# Editing a nanobody against the dynein light chain Roadblock

This site on Roadblock, a dynein light chain from flies (Schizophora), poses a problem of mixed chemistry. Its helices and strands present aliphatic and aromatic side chains among amides and charges, so a binder must cover the nonpolar surface without leaving polar groups buried and unpaired. Every structure and outcome here was computed from models of the nanobody with its target, and none was measured.

Target: MNRILEKVIHQNGTIVDRILSEHTIGYVVSDNTANAVAETSFDNTSAQAILKHLHGLLVSTCQSVVRDIDPSNKLCFMRLGTRKFEYLVAPEEYFTITVVQ

Starting nanobody: QVQLQESGGGLVQAGGSLRLSCAASGTSIVVFSFGWYRQAPGKERELVAGINARGDTDYADSVKSRFTISRDNAKNTVYLQMNSLKPEDTAVYYCAAVSLIKRGEEYWGQGTQVTVSS

This is the structural model for those sequences.
């Protein structure tokens, strides 16, 4: 009983272990309702750039594309490989997280 | 730093209702899971309702269907609606927050007394 309830609470406490790794350079978590950075390991300027361009523009565009291709489908995850870094972007209902590695 | 403030406790007759609030400050609650715990005199503290960052909920069998946990991220507040209250629900109720991001990071409120008279 209490063990099941504690699993509900602590299941989300392991998202860091599943996404963040020893190779992680940093992360940004945004509050989707406030459209604001909720938590980050980066400086404010870098975090705001990720919020604006990845969590805002790119996620919204990709969600529209997925919906237009198949209206019953939903974007769950994006991986952007660049020459310098890899961006792992996971949009959830209430928050969006980007991990840079 | 997150700080939690419970409110809404008090004295109520059996069969009545109360709504507890847990107002958070210091950061957005969007990165936290929450639990409502209670502790009656001489008893161990027990978890009665939980809600994760995605909004999934679960309840102890003793309160299932009578209690409802919810969150309002815009108001930075978590609620416990308690209906059909029984004398055995009498306890100090605590709100606790567990970080989604930082392993082992958790916060507790000071508690609010709920007393249910027969």
């Amino acid at each position: 009983m209490n063990r099941i309830l504690e699993k509900v609470i602590h299941q989300n406490g392991t998202i860091v272990d599943r996404i963040l790794s020893e190779h992680t350079i940093g992360y940004v978590v945004s509050d989707n309702t406030a459209n604001a950075v909720a938590e980050t390991s980066f400086d404010n300027t870098s975090a705001q750039a990720i919020l604006k361009h990845l969590h805002g523009l790119l996620v919204s565009t990709c969600q529209s594309v997925v919906r237009d291709i198949d209206p019953s489908n939903k974007l769950c995850f994006m991986r952007l490989g660049t020459r310098k870094f890899e961006y792992l972007v996971a949009p959830e209902e209430y928050f969006t997280i980007t991990v840079v590695q | 730093q997150v700080q939690l403030q419970e409110s809404g406790g008090g004295l109520v007759q059996a069969g009545g209702s109360l709504r507890l609030s847990c107002a958070a400050s210091g950061t957005s609650i969007v990165v936290f899971s929450f639990g409502w715990y209670r502790q009656a005199p001489g008893k161990e503290r027990e978890l009665v309702a939980g809600i994760n960052a995605r909004g999934d909920t679960d309840y102890a069998d003793s309160v299932k269907s009578r209690f409802t946990i919810s969150r309002d991220n815009a108001k930075n507040t978590v609620y416990l609606q308690m209906n059909s209250l029984k004398p055995e629900d009498t306890a100090v109720y605590y709100c606790a927050a567990v970080s989604l991001i930082k392993r082992g990071e958790e916060y507790w409120g000071q508690g609010t007394q709920v007393t249910v008279s027969s």

Numbering is sequential along each chain, with no antibody scheme applied. Residues belong to the nanobody unless identified as the target's. Each variant was compared with the working design, the best so far.

## S33Y + A53S + L100V

S33Y + A53S + L100V was predicted to bind more weakly. In the starting design, CDR1 Ser33 hydrogen-bonded to the backbone of target Ile9, while CDR2 Ala53 and CDR3 Leu100 both lay against target Asn12 and Phe95. The variant could not be placed reliably, but a bulky ring at 33 and a shorter side chain at 100 may have spoiled the fit.

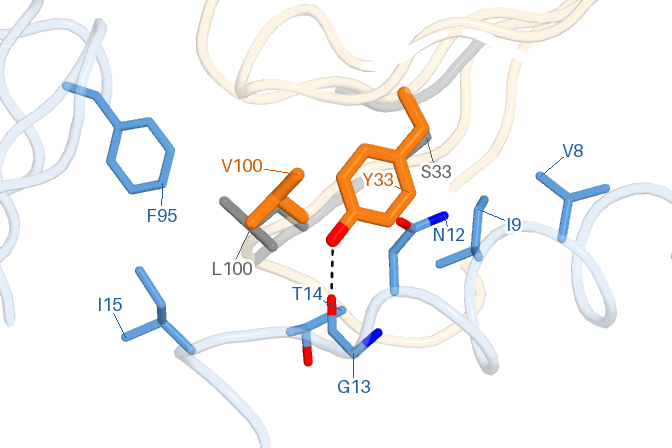
L100V and S33Y near target Ile9, Asn12 and Phe95, with old side chains gray, new ones orange and target residues blue. Dashes in these pictures mark polar contacts in a single prediction; the text counts only contacts that most of the models share.

## N52T + R54D + E105K

N52T + R54D + E105K was expected to hurt. In CDR2, residue 52 moved from target Asn12 to Val8, and Arg54 lost its salt bridge to target Glu92, which an aspartate would tend to repel. Residue 105 made no lasting contact with either charge.

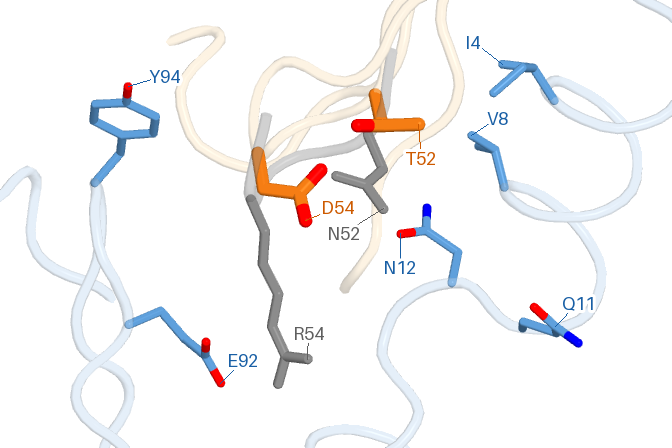
R54D and N52T with target Val8, Asn12, Glu92 and Tyr94.

## A53N + L100Q

With A53N + L100Q, predicted binding was reduced and the pose became uncertain. Both edits put amides where nonpolar side chains had met target Phe95, plausibly costing desolvation for little return.

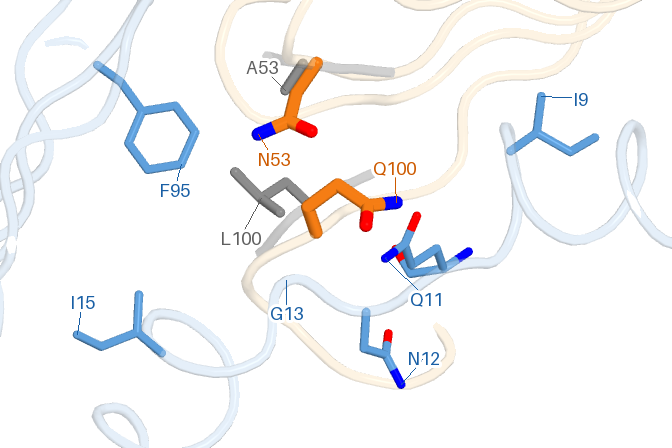
L100Q and A53N beside target Asn12 and Phe95.

## V30L + G50S

V30L + G50S was predicted to destabilize the complex, and gave no dependable placement. CDR1 Val30 had rested against target Asp31, Tyr94 and Phe95, while CDR2 Gly50 skimmed target Leu5, Val8 and Ile9. Either spot may have lacked room for more atoms.

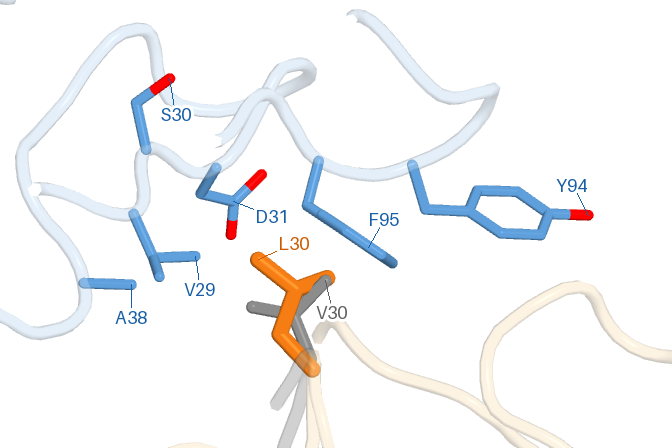
V30L among target Asp31, Tyr94 and Phe95.

## V31E + F34R + A53V + Y59L

V31E + F34R + A53V + Y59L was expected to reduce affinity sharply. CDR1 Val31 had contacted target Val29, so a glutamate there would face a nonpolar partner, with target Glu39 nearby. Ala53 grew beside target Phe95, whereas Phe34 and Tyr59 had been marginal contacts. No credible pose emerged to distinguish these effects.

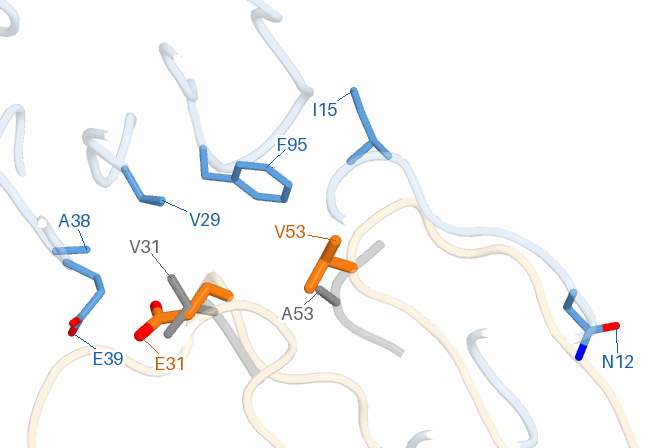
V31E and A53V with target Asn12, Val29, Glu39 and Phe95.

## S33R + R54K

S33R + R54K was predicted to bind much more weakly, with an unresolved pose. Arginine may have been too large for the place of Ser33 against target Ile9. Lysine kept the charge that had paired with target Glu92, though without arginine's reach or flat guanidinium group.

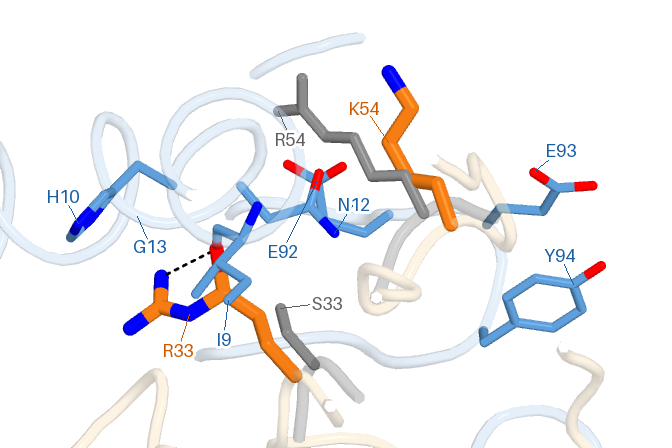
R54K and S33R near target Ile9 and Glu92.

## G50P + Y59L

Predicted binding fell steeply with G50P + Y59L. Both original residues had only grazed the target helix around Leu5, and the variant had no trustworthy pose, so contacts explain little. Proline may have distorted the nanobody's own strand.

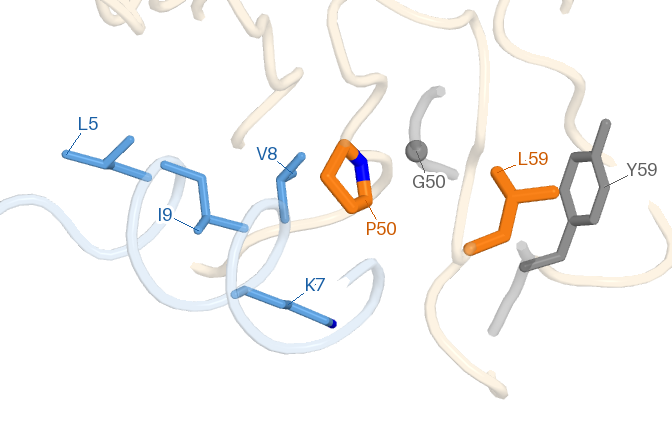
G50P and Y59L facing target Leu5, Val8 and Ile9.

## N52S + K102R

N52S + K102R was predicted to bind more tightly and became the working design. Ser52 sat more lightly against target Asn12 than asparagine had, and CDR3 Arg102 preserved the salt bridge to target Glu39. CDR1 Ser28 also gained contact with target Ala38. These modest changes do not clearly account for the gain.

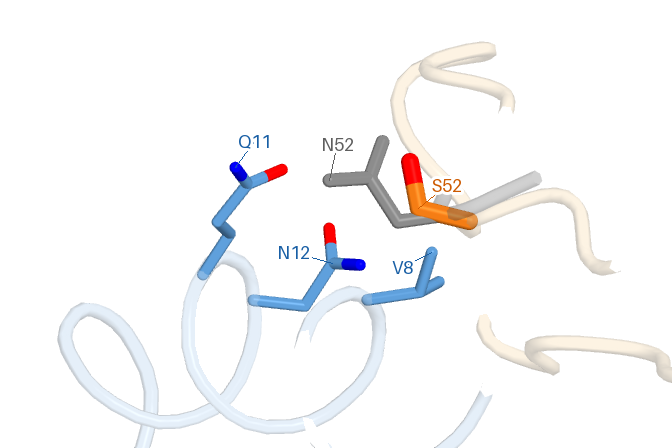
N52S beside target Val8, Gln11 and Asn12.

## S28N + V31I + S99R + G104D

S28N + V31I + S99R + G104D was expected to enhance affinity and was carried forward. The pose shifted. Asn28 left target Ala38 and hydrogen-bonded to target Asp31, while Ile31 gave up target Phe95 to span Val29, Ala38 and Glu39. Arg99 took over the Glu39 salt bridge from Arg102, and Asp104 merely brushed target Asn2.

In CDR3, Val98, Leu100 and Ile101 reached target Leu5, Val16 and Leu20, respectively. This wider nonpolar coverage may have outweighed the contacts that Ser33 and Leu100 lost with target Asn12.

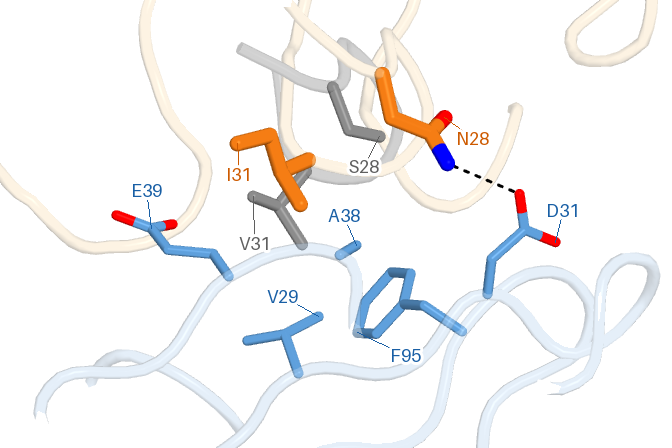
V31I and S28N with target Val29, Asp31, Ala38 and Glu39.

## S52G + I101L

S52G + I101L was predicted to bind more weakly. Ser52 now hydrogen-bonded to target Asn12, and glycine lost that bond, although the Ala53 backbone formed one. Leu101 kept target Leu20 and Tyr27 and added Val29. The cost may have lain at 52 or farther away, since Ile31 left target Ala38 and Asp58 lost a salt bridge to target Lys7.

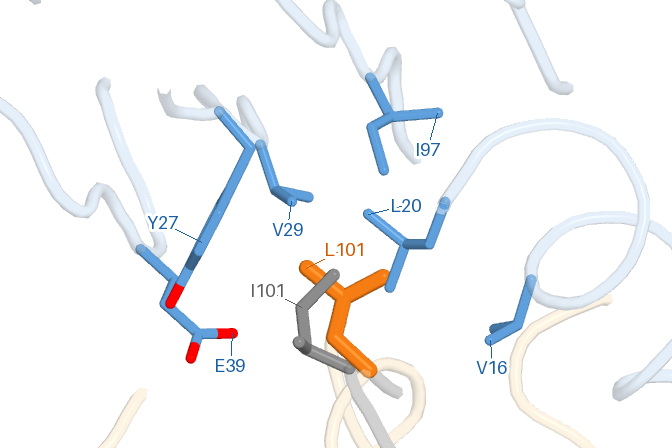
I101L among target Leu20, Tyr27 and Val29.

## S33R + F34L + D56T + I101R

S33R + F34L + D56T + I101R was predicted to destabilize the complex severely, and its placement was unreliable. Arg101 brought a charge to where isoleucine had met target Leu20 and Tyr27, a likely mismatch. Asp56 had contacted target Asn12, while Ser33 and Phe34 had only skirted target Leu5.

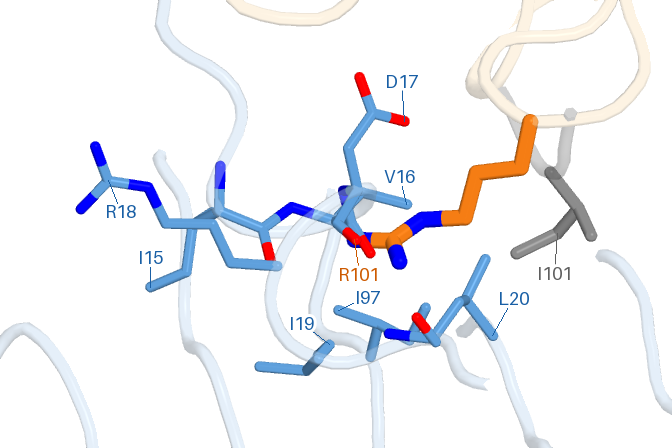
I101R, laid onto the earlier design's pose, near target Val16, Asp17 and Leu20.

## V30I + R54G + D58E

V30I + R54G + D58E was expected to reduce affinity. Arg54 had paired with target Glu92, lain against Phe95 and hydrogen-bonded to the Asn12 backbone, none of which glycine replaced. Ile30 retained target Tyr94 but lost Asp31, and Glu58 traded the salt bridge with target Lys7 for contact with Val8. Ile31 also slipped off target Val29 and Glu39.

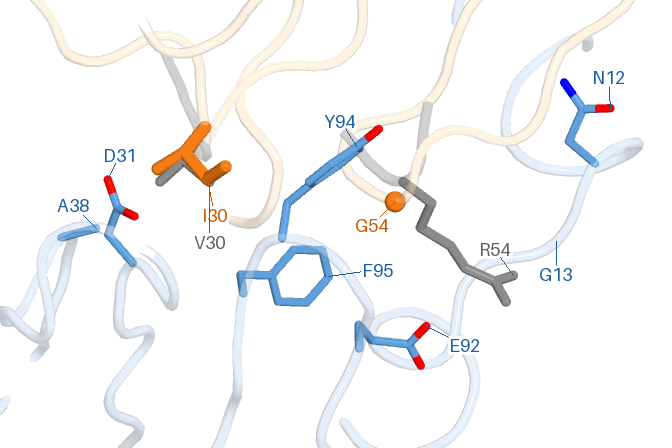
R54G and V30I with target Asn12, Asp31, Glu92, Tyr94 and Phe95.

## F34I + R99G + R102K

Predicted binding improved with F34I + R99G + R102K, which became the working design. Gly99 relinquished target Glu39, and Lys102 took up the salt bridge, perhaps from a better position. Ile34 remained peripheral, and framework Arg71 gained target Tyr94. The gain came even though Ile31 left target Val29 and Glu105 approached the like-charged target Glu39.

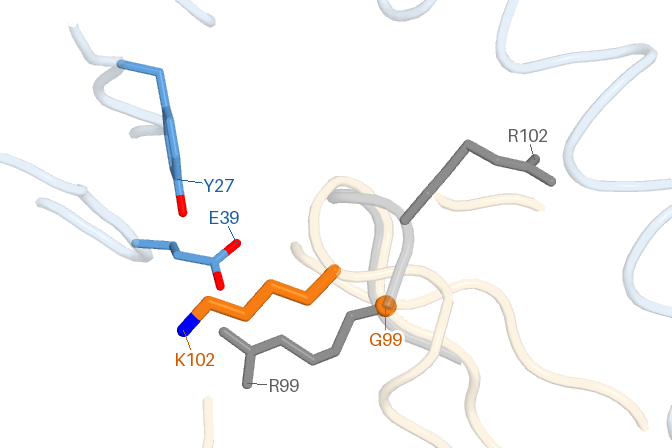
R102K and R99G near target Tyr27 and Glu39, with the old binder laid onto the new pose.

## N28S + I31V + S52N

N28S + I31V + S52N, which restored starting residues, was expected to hurt. Ser28 still hydrogen-bonded to target Asp31, and Asn52 added a bond to the backbone of target Val8. Val31, however, exchanged target Glu39 for Val29, and Lys102 lost its salt bridge. That loss may have mattered more than the new bond or the departure of Glu105 from target Glu39.

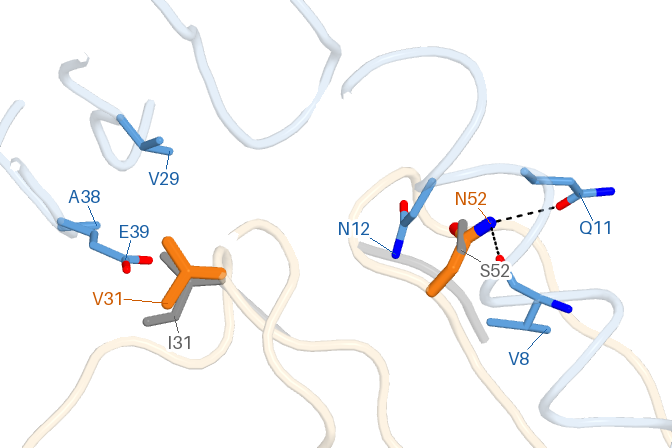
I31V and S52N with target Val8, Asn12, Val29, Ala38 and Glu39.

## I31D + S33D + V98Y

I31D + S33D + V98Y was predicted to bind far more weakly and yielded no convincing pose. Asp31 replaced a nonpolar contact beside target Glu39, inviting repulsion. Asp33 brought charge toward target Leu5 and Ile9, where tyrosine may also have overfilled the space held by Val98.

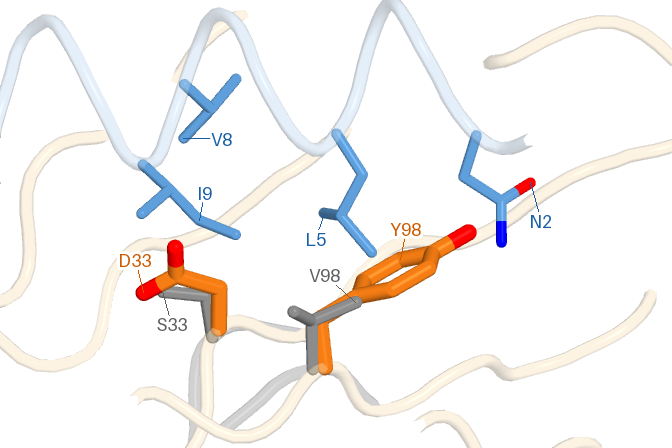
S33D and V98Y, laid onto the earlier design's pose, against target Leu5 and Ile9.

## I101P + R103L + E106D

I101P + R103L + E106D was expected to hurt badly, and left the pose in doubt. Ile101 had covered target Leu20, Tyr27 and Val29, and proline would both shorten that reach and constrain CDR3. Arg103 had lain along target Ile9 and paired with Asp17, a salt bridge that leucine cannot form. Glu106 had hardly engaged the target.

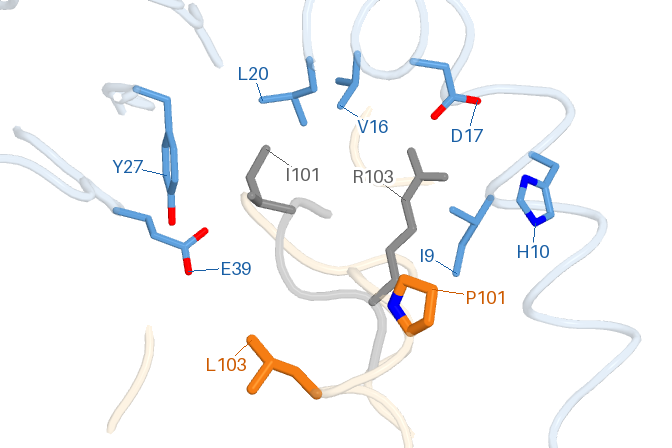
I101P and R103L, laid onto the earlier design's pose, with target Ile9, Asp17, Leu20 and Tyr27.

## S33G + L100Y

S33G + L100Y greatly reduced predicted binding. Tyr100 kept target Val16 and Phe95 and added a hydrogen bond to target Thr14, while residue 33 remained a faint contact. Ile31 moved from target Ala38 to Val29, and Arg103 left target Ile9. The contacts do not explain so large a drop.

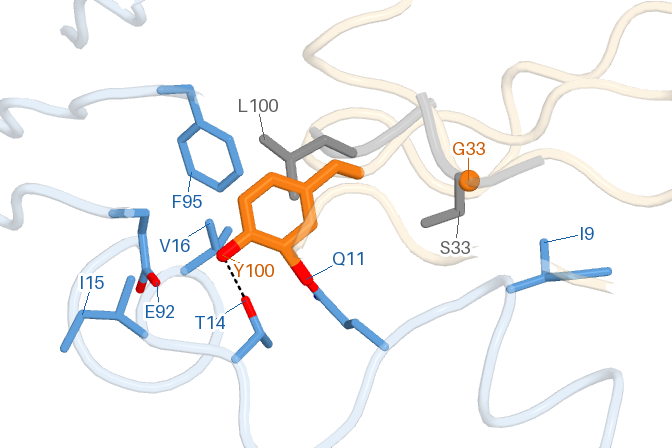
L100Y and S33G with target Ile9, Thr14, Val16 and Phe95.

## The final design

The best design overall came from F34I + R99G + R102K, and differed from the start by S28N + V31I + F34I + N52S + S99G + G104D. It was predicted to bind far more tightly than the starting nanobody, with moderate confidence in the modelled interface.

Final nanobody: QVQLQESGGGLVQAGGSLRLSCAASGTNIVIFSIGWYRQAPGKERELVAGISARGDTDYADSVKSRFTISRDNAKNTVYLQMNSLKPEDTAVYYCAAVGLIKRDEEYWGQGTQVTVSS

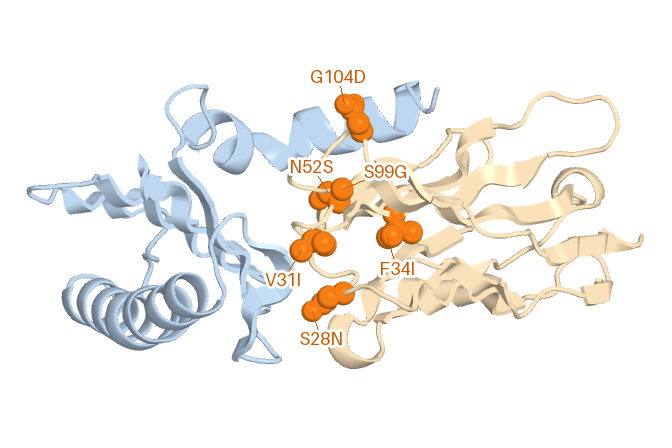
The whole final complex, with the target pale blue, the binder pale orange and side chains that differ from the start as orange spheres.

## What this target wants from a binder

The predictions favor an aliphatic CDR3, with Val98 on target Leu5 and Ile9, Leu100 on Val16 and Phe95, and Ile101 on Leu20, Tyr27 and Val29. CDR1 extends the coverage through Val30 on target Tyr94 and Phe95, and Ile31 on Ala38 and Glu39.

They also favor cations meeting the target's acids, namely Arg54 at Glu92, Lys102 at Glu39 and Arg103 at Asp17. Small polar residues complete the interface, with Asn28 at target Asp31 and Ser52 at target Asn12.

The models argue against acids at 31, a charge or proline at 101, and replacing Arg54 even with lysine. Every variant altering Val30, Ser33, Gly50, Ala53 or Leu100 also lost predicted affinity, whether or not it added a hydrogen bond. Because edits always came in groups, these preferences are inferences, and no single substitution was shown to be responsible.